# Editing a minibinder against glycine cleavage system H protein

The target was bacterial glycine cleavage system H protein.

Target sequence: MMNVPTDLKYTESHEWVKLSKNNEIATIGLTDFAQEELTDIVYLDLPKVGDEIEATTECAVVESVKAASDIYAPLSGKVIEVNQAVLDDPALVNEDAFGKGWLFKIKLADPAELEELLSDSDYEEILSEKERPDDDEDEEK

Starting binder sequence: SEEEEEEEEIEEELERLILELAQEAEKKYGFNPARVVERLREKLKKMDPEERKKFKKKIERILRKLRQ

All structures and binding effects here were computed rather than measured, and only experiments could confirm them.

## 1. F31L + R39Y

The binder's loop residue F31 lay against target T39, V65 and K66. Its R39, in helix 2, formed a salt bridge with target E63, touched A67 and hydrogen-bonded to the backbone of S64, V65 and K66.

The pair was expected to hurt binding greatly, and the mutant could not be placed reliably on the target. Leucine offers less surface than phenylalanine and tyrosine lacks arginine's charge, so either edit could have been responsible.

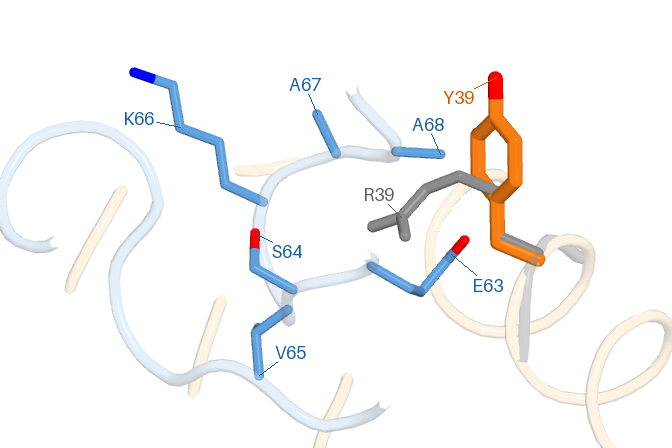
R39Y near target E63 through A68, with the mutant laid onto the earlier pose, the old side chain gray, the new one orange and target residues blue. Each close-up shows one of several predicted models, with close polar atoms joined by dashes; only those that persist from model to model count as bonds in the text.

## 2. R39E + K43L

Both helix 2 residues formed salt bridges with target E63, and K43 also leaned on target Y43.

A large loss was predicted, with no dependable binding arrangement. Replacing the positive pair with an acid and a hydrocarbon probably left E63 repelled and unpaired.

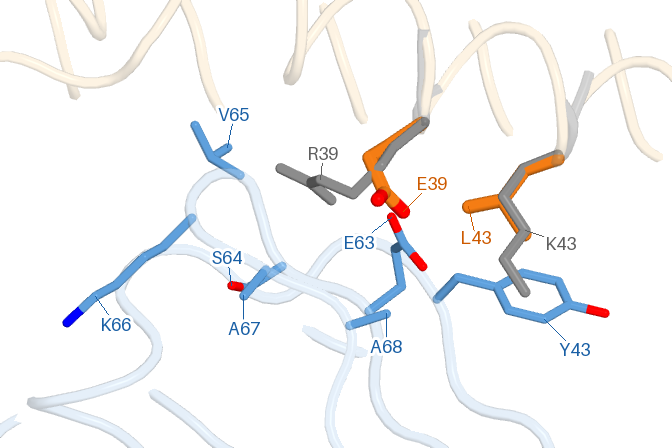
R39E + K43L near target Y43 and E63 through A68, laid onto the earlier pose.

## 3. K65W

Binder K65, in helix 3, paired its charge with target D40.

Tryptophan was expected to hurt, and the binder's placement became uncertain. A bulky neutral ring cannot form a salt bridge, and probably suited this acidic spot poorly.

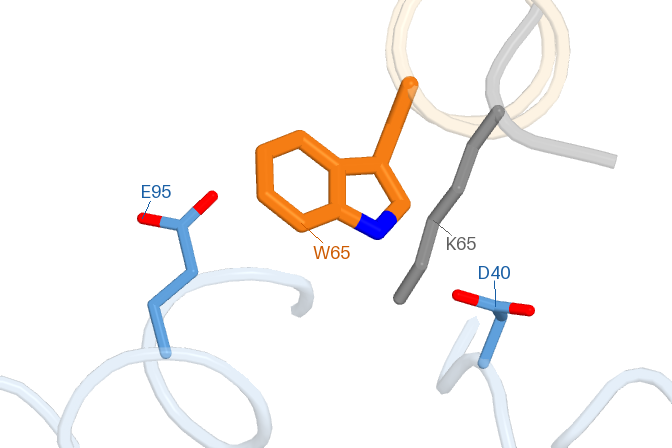
K65W with target D40 and E95.

## 4. V36L

In helix 2, binder V36 only grazed target V65.

This edit was expected to help and was carried forward. L36 rested against V65, probably because its extra carbon closed a hydrophobic gap. Binder A25 and Y29 also reached V65, and L40 met target E63. Meanwhile, helix 3 gave up the contacts of F55 with target V42, R61 with E95, and I62 with D40.

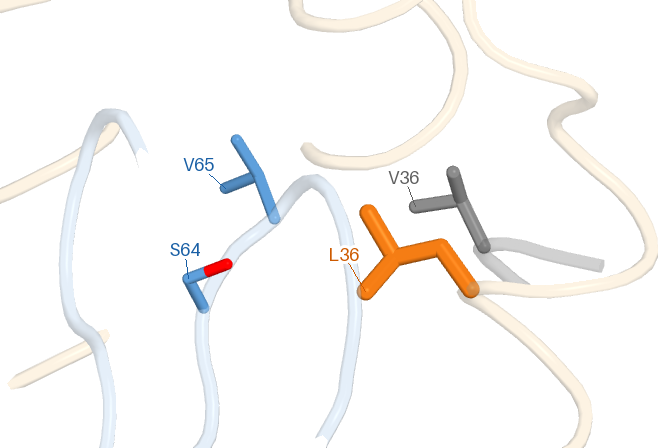
V36L beside target S64 and V65.

## 5. A25V

Binder A25, in helix 1, now touched target V65.

Compared with the best design so far, valine was expected to hurt. V25 still touched V65, so the contacts did not explain the loss.

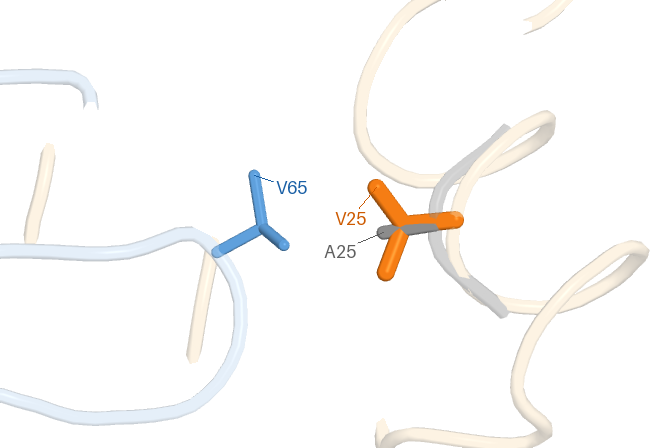
A25V beside target V65.

## 6. L21W

Binder L21, a turn earlier in helix 1, also sat against target V65.

The prediction worsened sharply, and no trustworthy complex emerged. Tryptophan may have been too large to fit among the side chains gathered around V65.

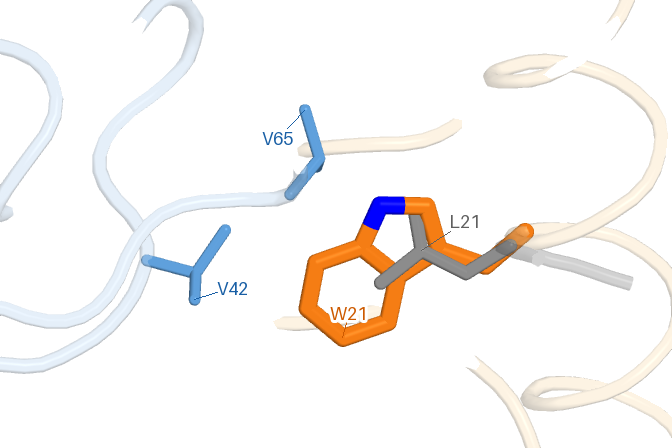
L21W with target V42 and V65.

## 7. R39I

Binder R39 still bridged to target E63, touched A67 and hydrogen-bonded to the backbone from S64 to K66.

Isoleucine was expected to hurt badly, leaving the binding mode unresolved. This single edit showed that losing the arginine was enough for a large predicted loss. Its long side chain ends in a charged group that donates several hydrogen bonds, and isoleucine can supply neither the charge nor those bonds.

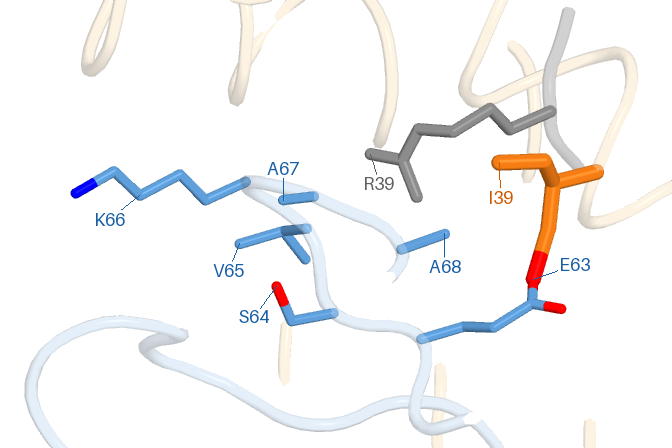
R39I near target E63 through A68.

## 8. N32Q + A34P

Neither binder N32, in the loop, nor A34, early in helix 2, made lasting contact with the target.

Together the edits were expected to hurt. Both positions stayed out of contact, but the binder shifted. Its Y29 lost a hydrogen bond to target D40, and F31 left target T39 and V65. New contacts joined binder Y29 to target K66, R39 to Y43, and K43 to the L87 backbone. Proline may have reshaped the start of the helix, although the glutamine could also have contributed.

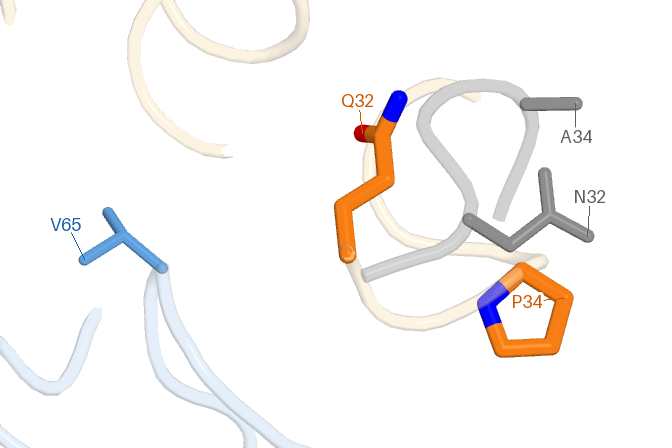
N32Q + A34P and target V65, with the old binder laid onto the new pose.

## 9. L36R + K43R

Binder L36 rested on target V65, while K43 lay against target Y43 and E63.

A severe loss was expected, and the model could not settle on a placement. K43R preserved the charge, whereas L36R put a charge at a hydrophobic contact. That made L36R the likelier cause, though neither was tested alone.

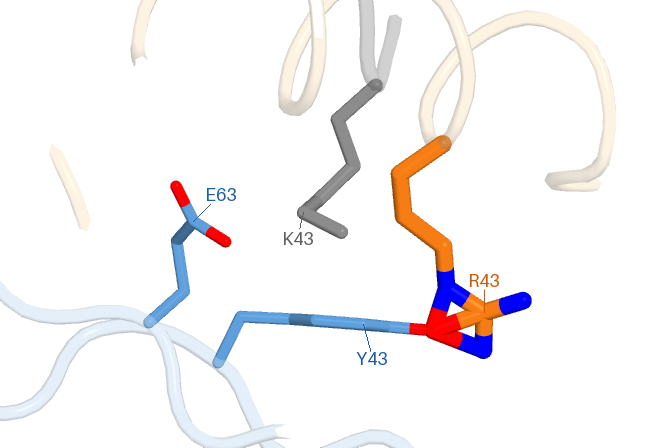
K43R with target Y43 and E63.

## 10. A25V + I62V

Binder A25 touched target V65, and I62, in helix 3, touched target V42.

The combination was expected to help, and both edits were kept. V25 stayed against V65, while V62 contacted target D40 instead of V42. Binder K65, which had been pairing with target E95, returned to D40.

Since A25V alone was expected to hurt in the same background, adding I62V made the difference. Trimming one side chain may have made room for enlarging the other, but I62V was never tried by itself.

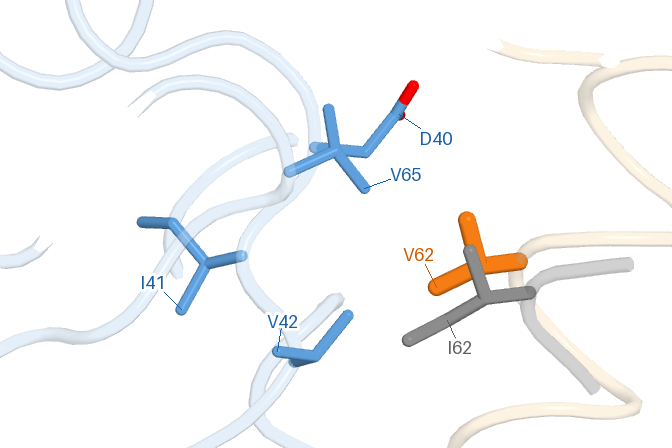
I62V with target D40, I41, V42 and V65.

## 11. R61M

In helix 3, binder R61 formed salt bridges with target D89 and E95 and touched A91.

Methionine was expected to hurt relative to the new best design so far. It retained only a contact with D89. This acidic patch probably needed a positive charge as well as a long side chain.

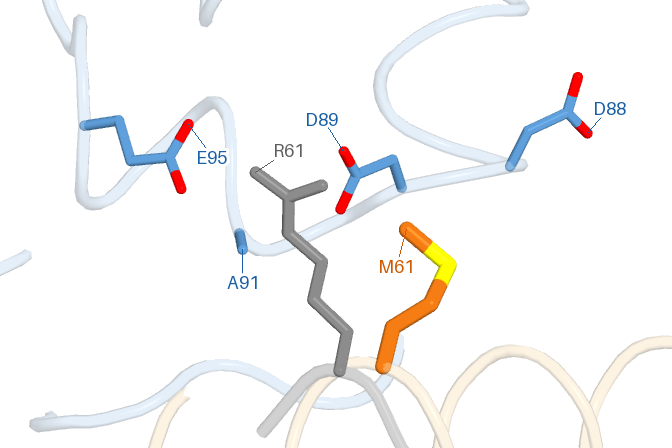
R61M with target D88, D89, A91 and E95.

## 12. K58T

Binder K58, also in helix 3, hydrogen-bonded to the backbone of target L87 and lay against D88 and P90.

This edit was expected to help greatly and was carried forward. T58 nestled against target V42 and P90. Binder K54 gained a salt bridge with target D88, and F55 regained contact with V42. The compact threonine probably fitted these nonpolar neighbors better, while freeing D88 for another lysine.

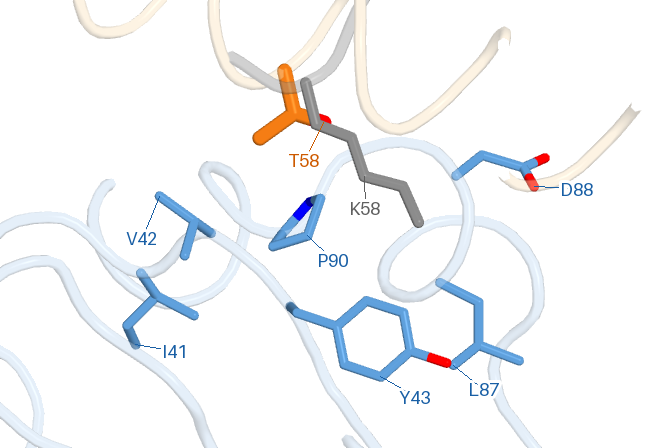
K58T with target I41, V42, Y43, L87, D88 and P90.

## 13. F31E

The ring of binder F31 covered target V65 and K66.

Glutamate was expected to hurt. E31 lost V65 and only brushed K66, despite their opposite charges. The ring's broad nonpolar surface apparently mattered more than a possible charge pair.

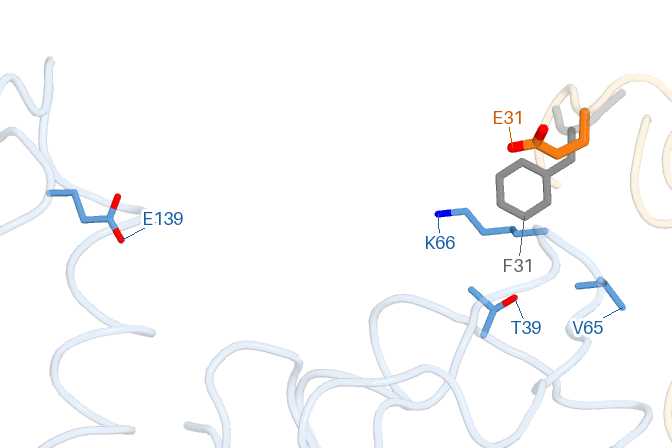
F31E with target T39, V65, K66 and E139.

## 14. L36S + K43E

Binder L36 sat against target V65, and K43 touched target Y43 and formed a salt bridge with E63.

These edits were expected to hurt substantially. S36 traded hydrophobic contact for a hydrogen bond to the V65 backbone, while E43 put a negative charge beside E63. Binder R39 gained contact with target A68. Lost packing and charge repulsion were both plausible causes, and could not be separated.

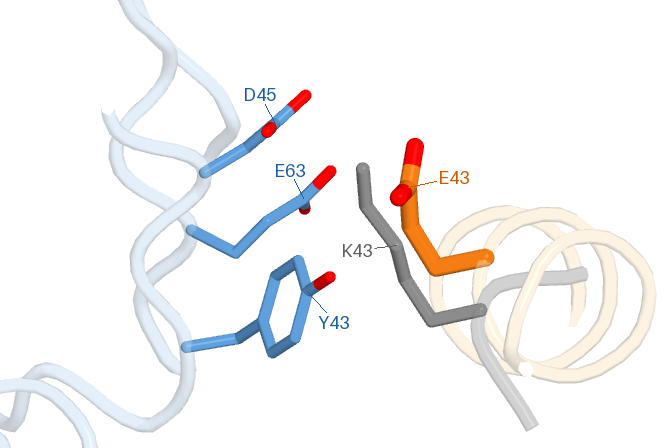
K43E with target Y43, D45 and E63.

## 15. F31Y

Binder F31 again began against target V65 and K66.

Tyrosine was expected to make little difference, so F31 stayed. Y31 kept both contacts and added contact and a hydrogen bond with target T39. Retaining the ring probably preserved what mattered. A new hydrogen bond need not pay off, since its partners must give up bonds to water.

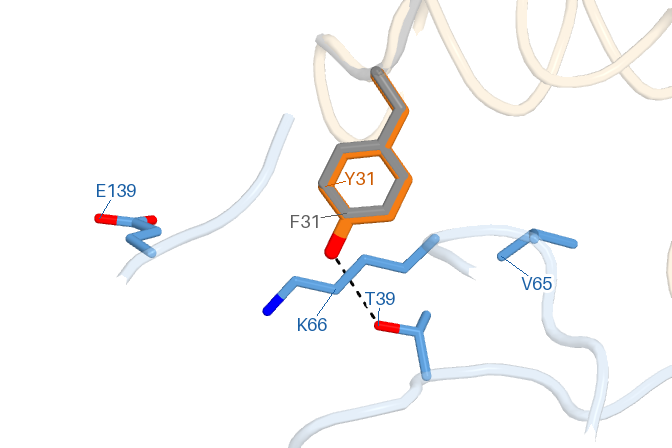
F31Y with target T39, V65, K66 and E139.

## 16. R39V + K54N

Binder R39 engaged target E63, A67 and the backbone of S64 and V65. K54, in helix 3, formed a salt bridge with target D88.

Predicted binding suffered heavily. V39 hardly reached E63, and N54 held D88 through a neutral hydrogen bond. Binder R35 stepped in at E63 and A67, and R61 touched target A91, but F55 lost V42. Given mutant 7, losing R39 probably did much of the damage, with R35 an inadequate substitute. The share due to K54N remained unknown.

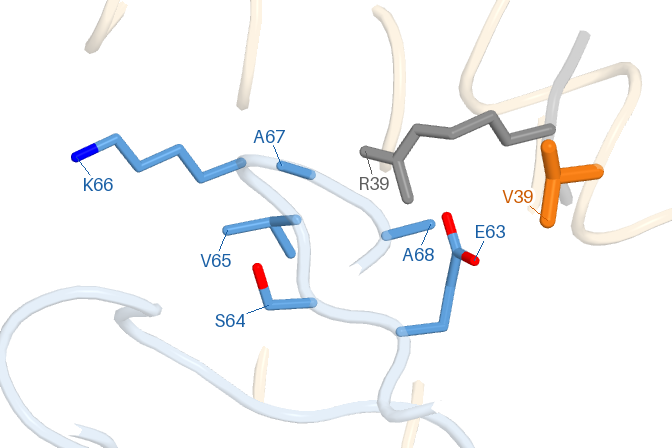
R39V near target E63 through A68.

## 17. R35Q

In the best design so far, helix 2 residue R35 had no consistent partner on the target.

Glutamine was expected to neither help nor hurt, and was not kept. It also stayed out of contact, suggesting that this position did not need its charge.

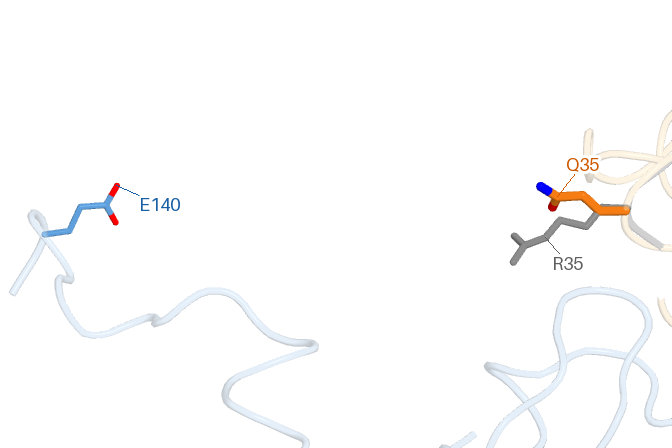
R35Q with target E140.

## 18. R35W

This edit placed tryptophan at the same unengaged binder position.

It was expected to hurt. W35 found no stable partner, while binder R39 lost its hydrogen bond to the target V65 backbone and F55 lost target V42. Since glutamine was tolerated, the ring's bulk may have disturbed the interface indirectly.

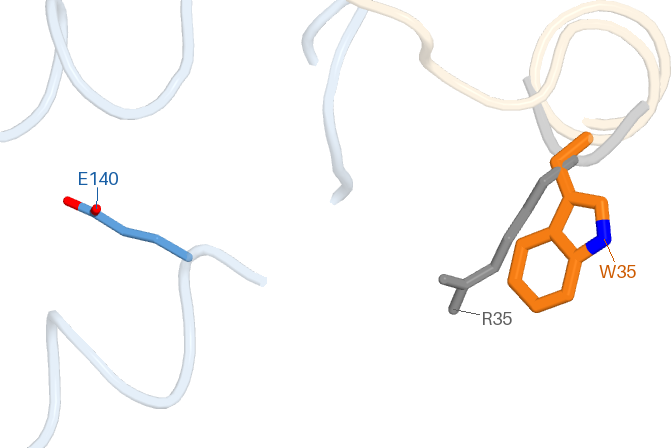
R35W with target E140.

## 19. L36V + F55N

Binder L36 contacted target V65, and F55, in helix 3, contacted target V42.

The pair was expected to hurt considerably. V36 scarcely reached V65, N55 hydrogen-bonded to the V42 backbone in place of the ring's contact, and binder L40 met target E63. Undoing mutant 4 probably cost something, and losing the phenylalanine may have added to it.

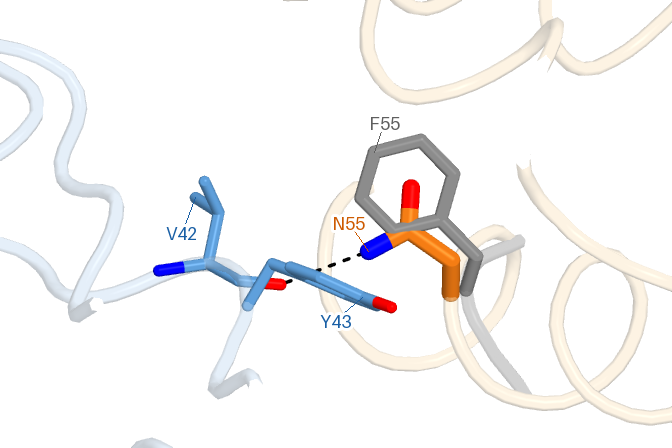
L36V + F55N shown at binder position 55, with target V42 and Y43.

## What the predictions favored

The best design overall was mutant 12, carrying A25V + V36L + K58T + I62V. It was predicted to bind far better than the starting design, and its interface was modelled with confidence.

Final binder sequence: SEEEEEEEEIEEELERLILELAQEVEKKYGFNPARLVERLREKLKKMDPEERKKFKKTIERVLRKLRQ

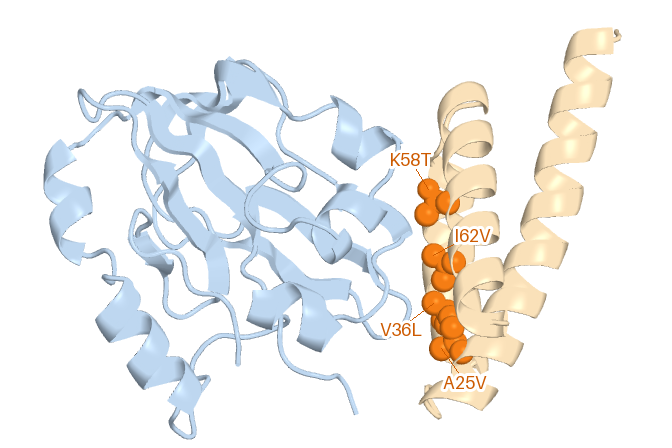
The final complex, with the target pale blue, the binder pale orange and side chains that differ from the start as orange spheres.

The predictions favored a closely fitted hydrophobic cluster around target V65, made of binder L21, V25, F31 and L36. Position 36 did best with leucine, and position 31 accepted either phenylalanine or tyrosine. Valine at 25 was favored only alongside valine at 62. Near target V42, the preferred arrangement had a compact threonine at binder position 58, also touching P90, with F55 beside it.

Around these contacts, the predictions favored positive side chains facing the target's acids. Binder R39 stood out, pairing with E63 and hydrogen-bonding to the neighboring backbone, and every mutant lacking it was expected to bind far worse. Single edits also supported binder R61 facing D89 and K65 facing D40. Binder K43 at E63 and K54 at D88 fitted the pattern, but were never changed alone.

The predictions argued against removing those charges, placing acids near target E63, swapping hydrophobic contacts for polar ones, and introducing tryptophan at binder positions 21, 35 or 65.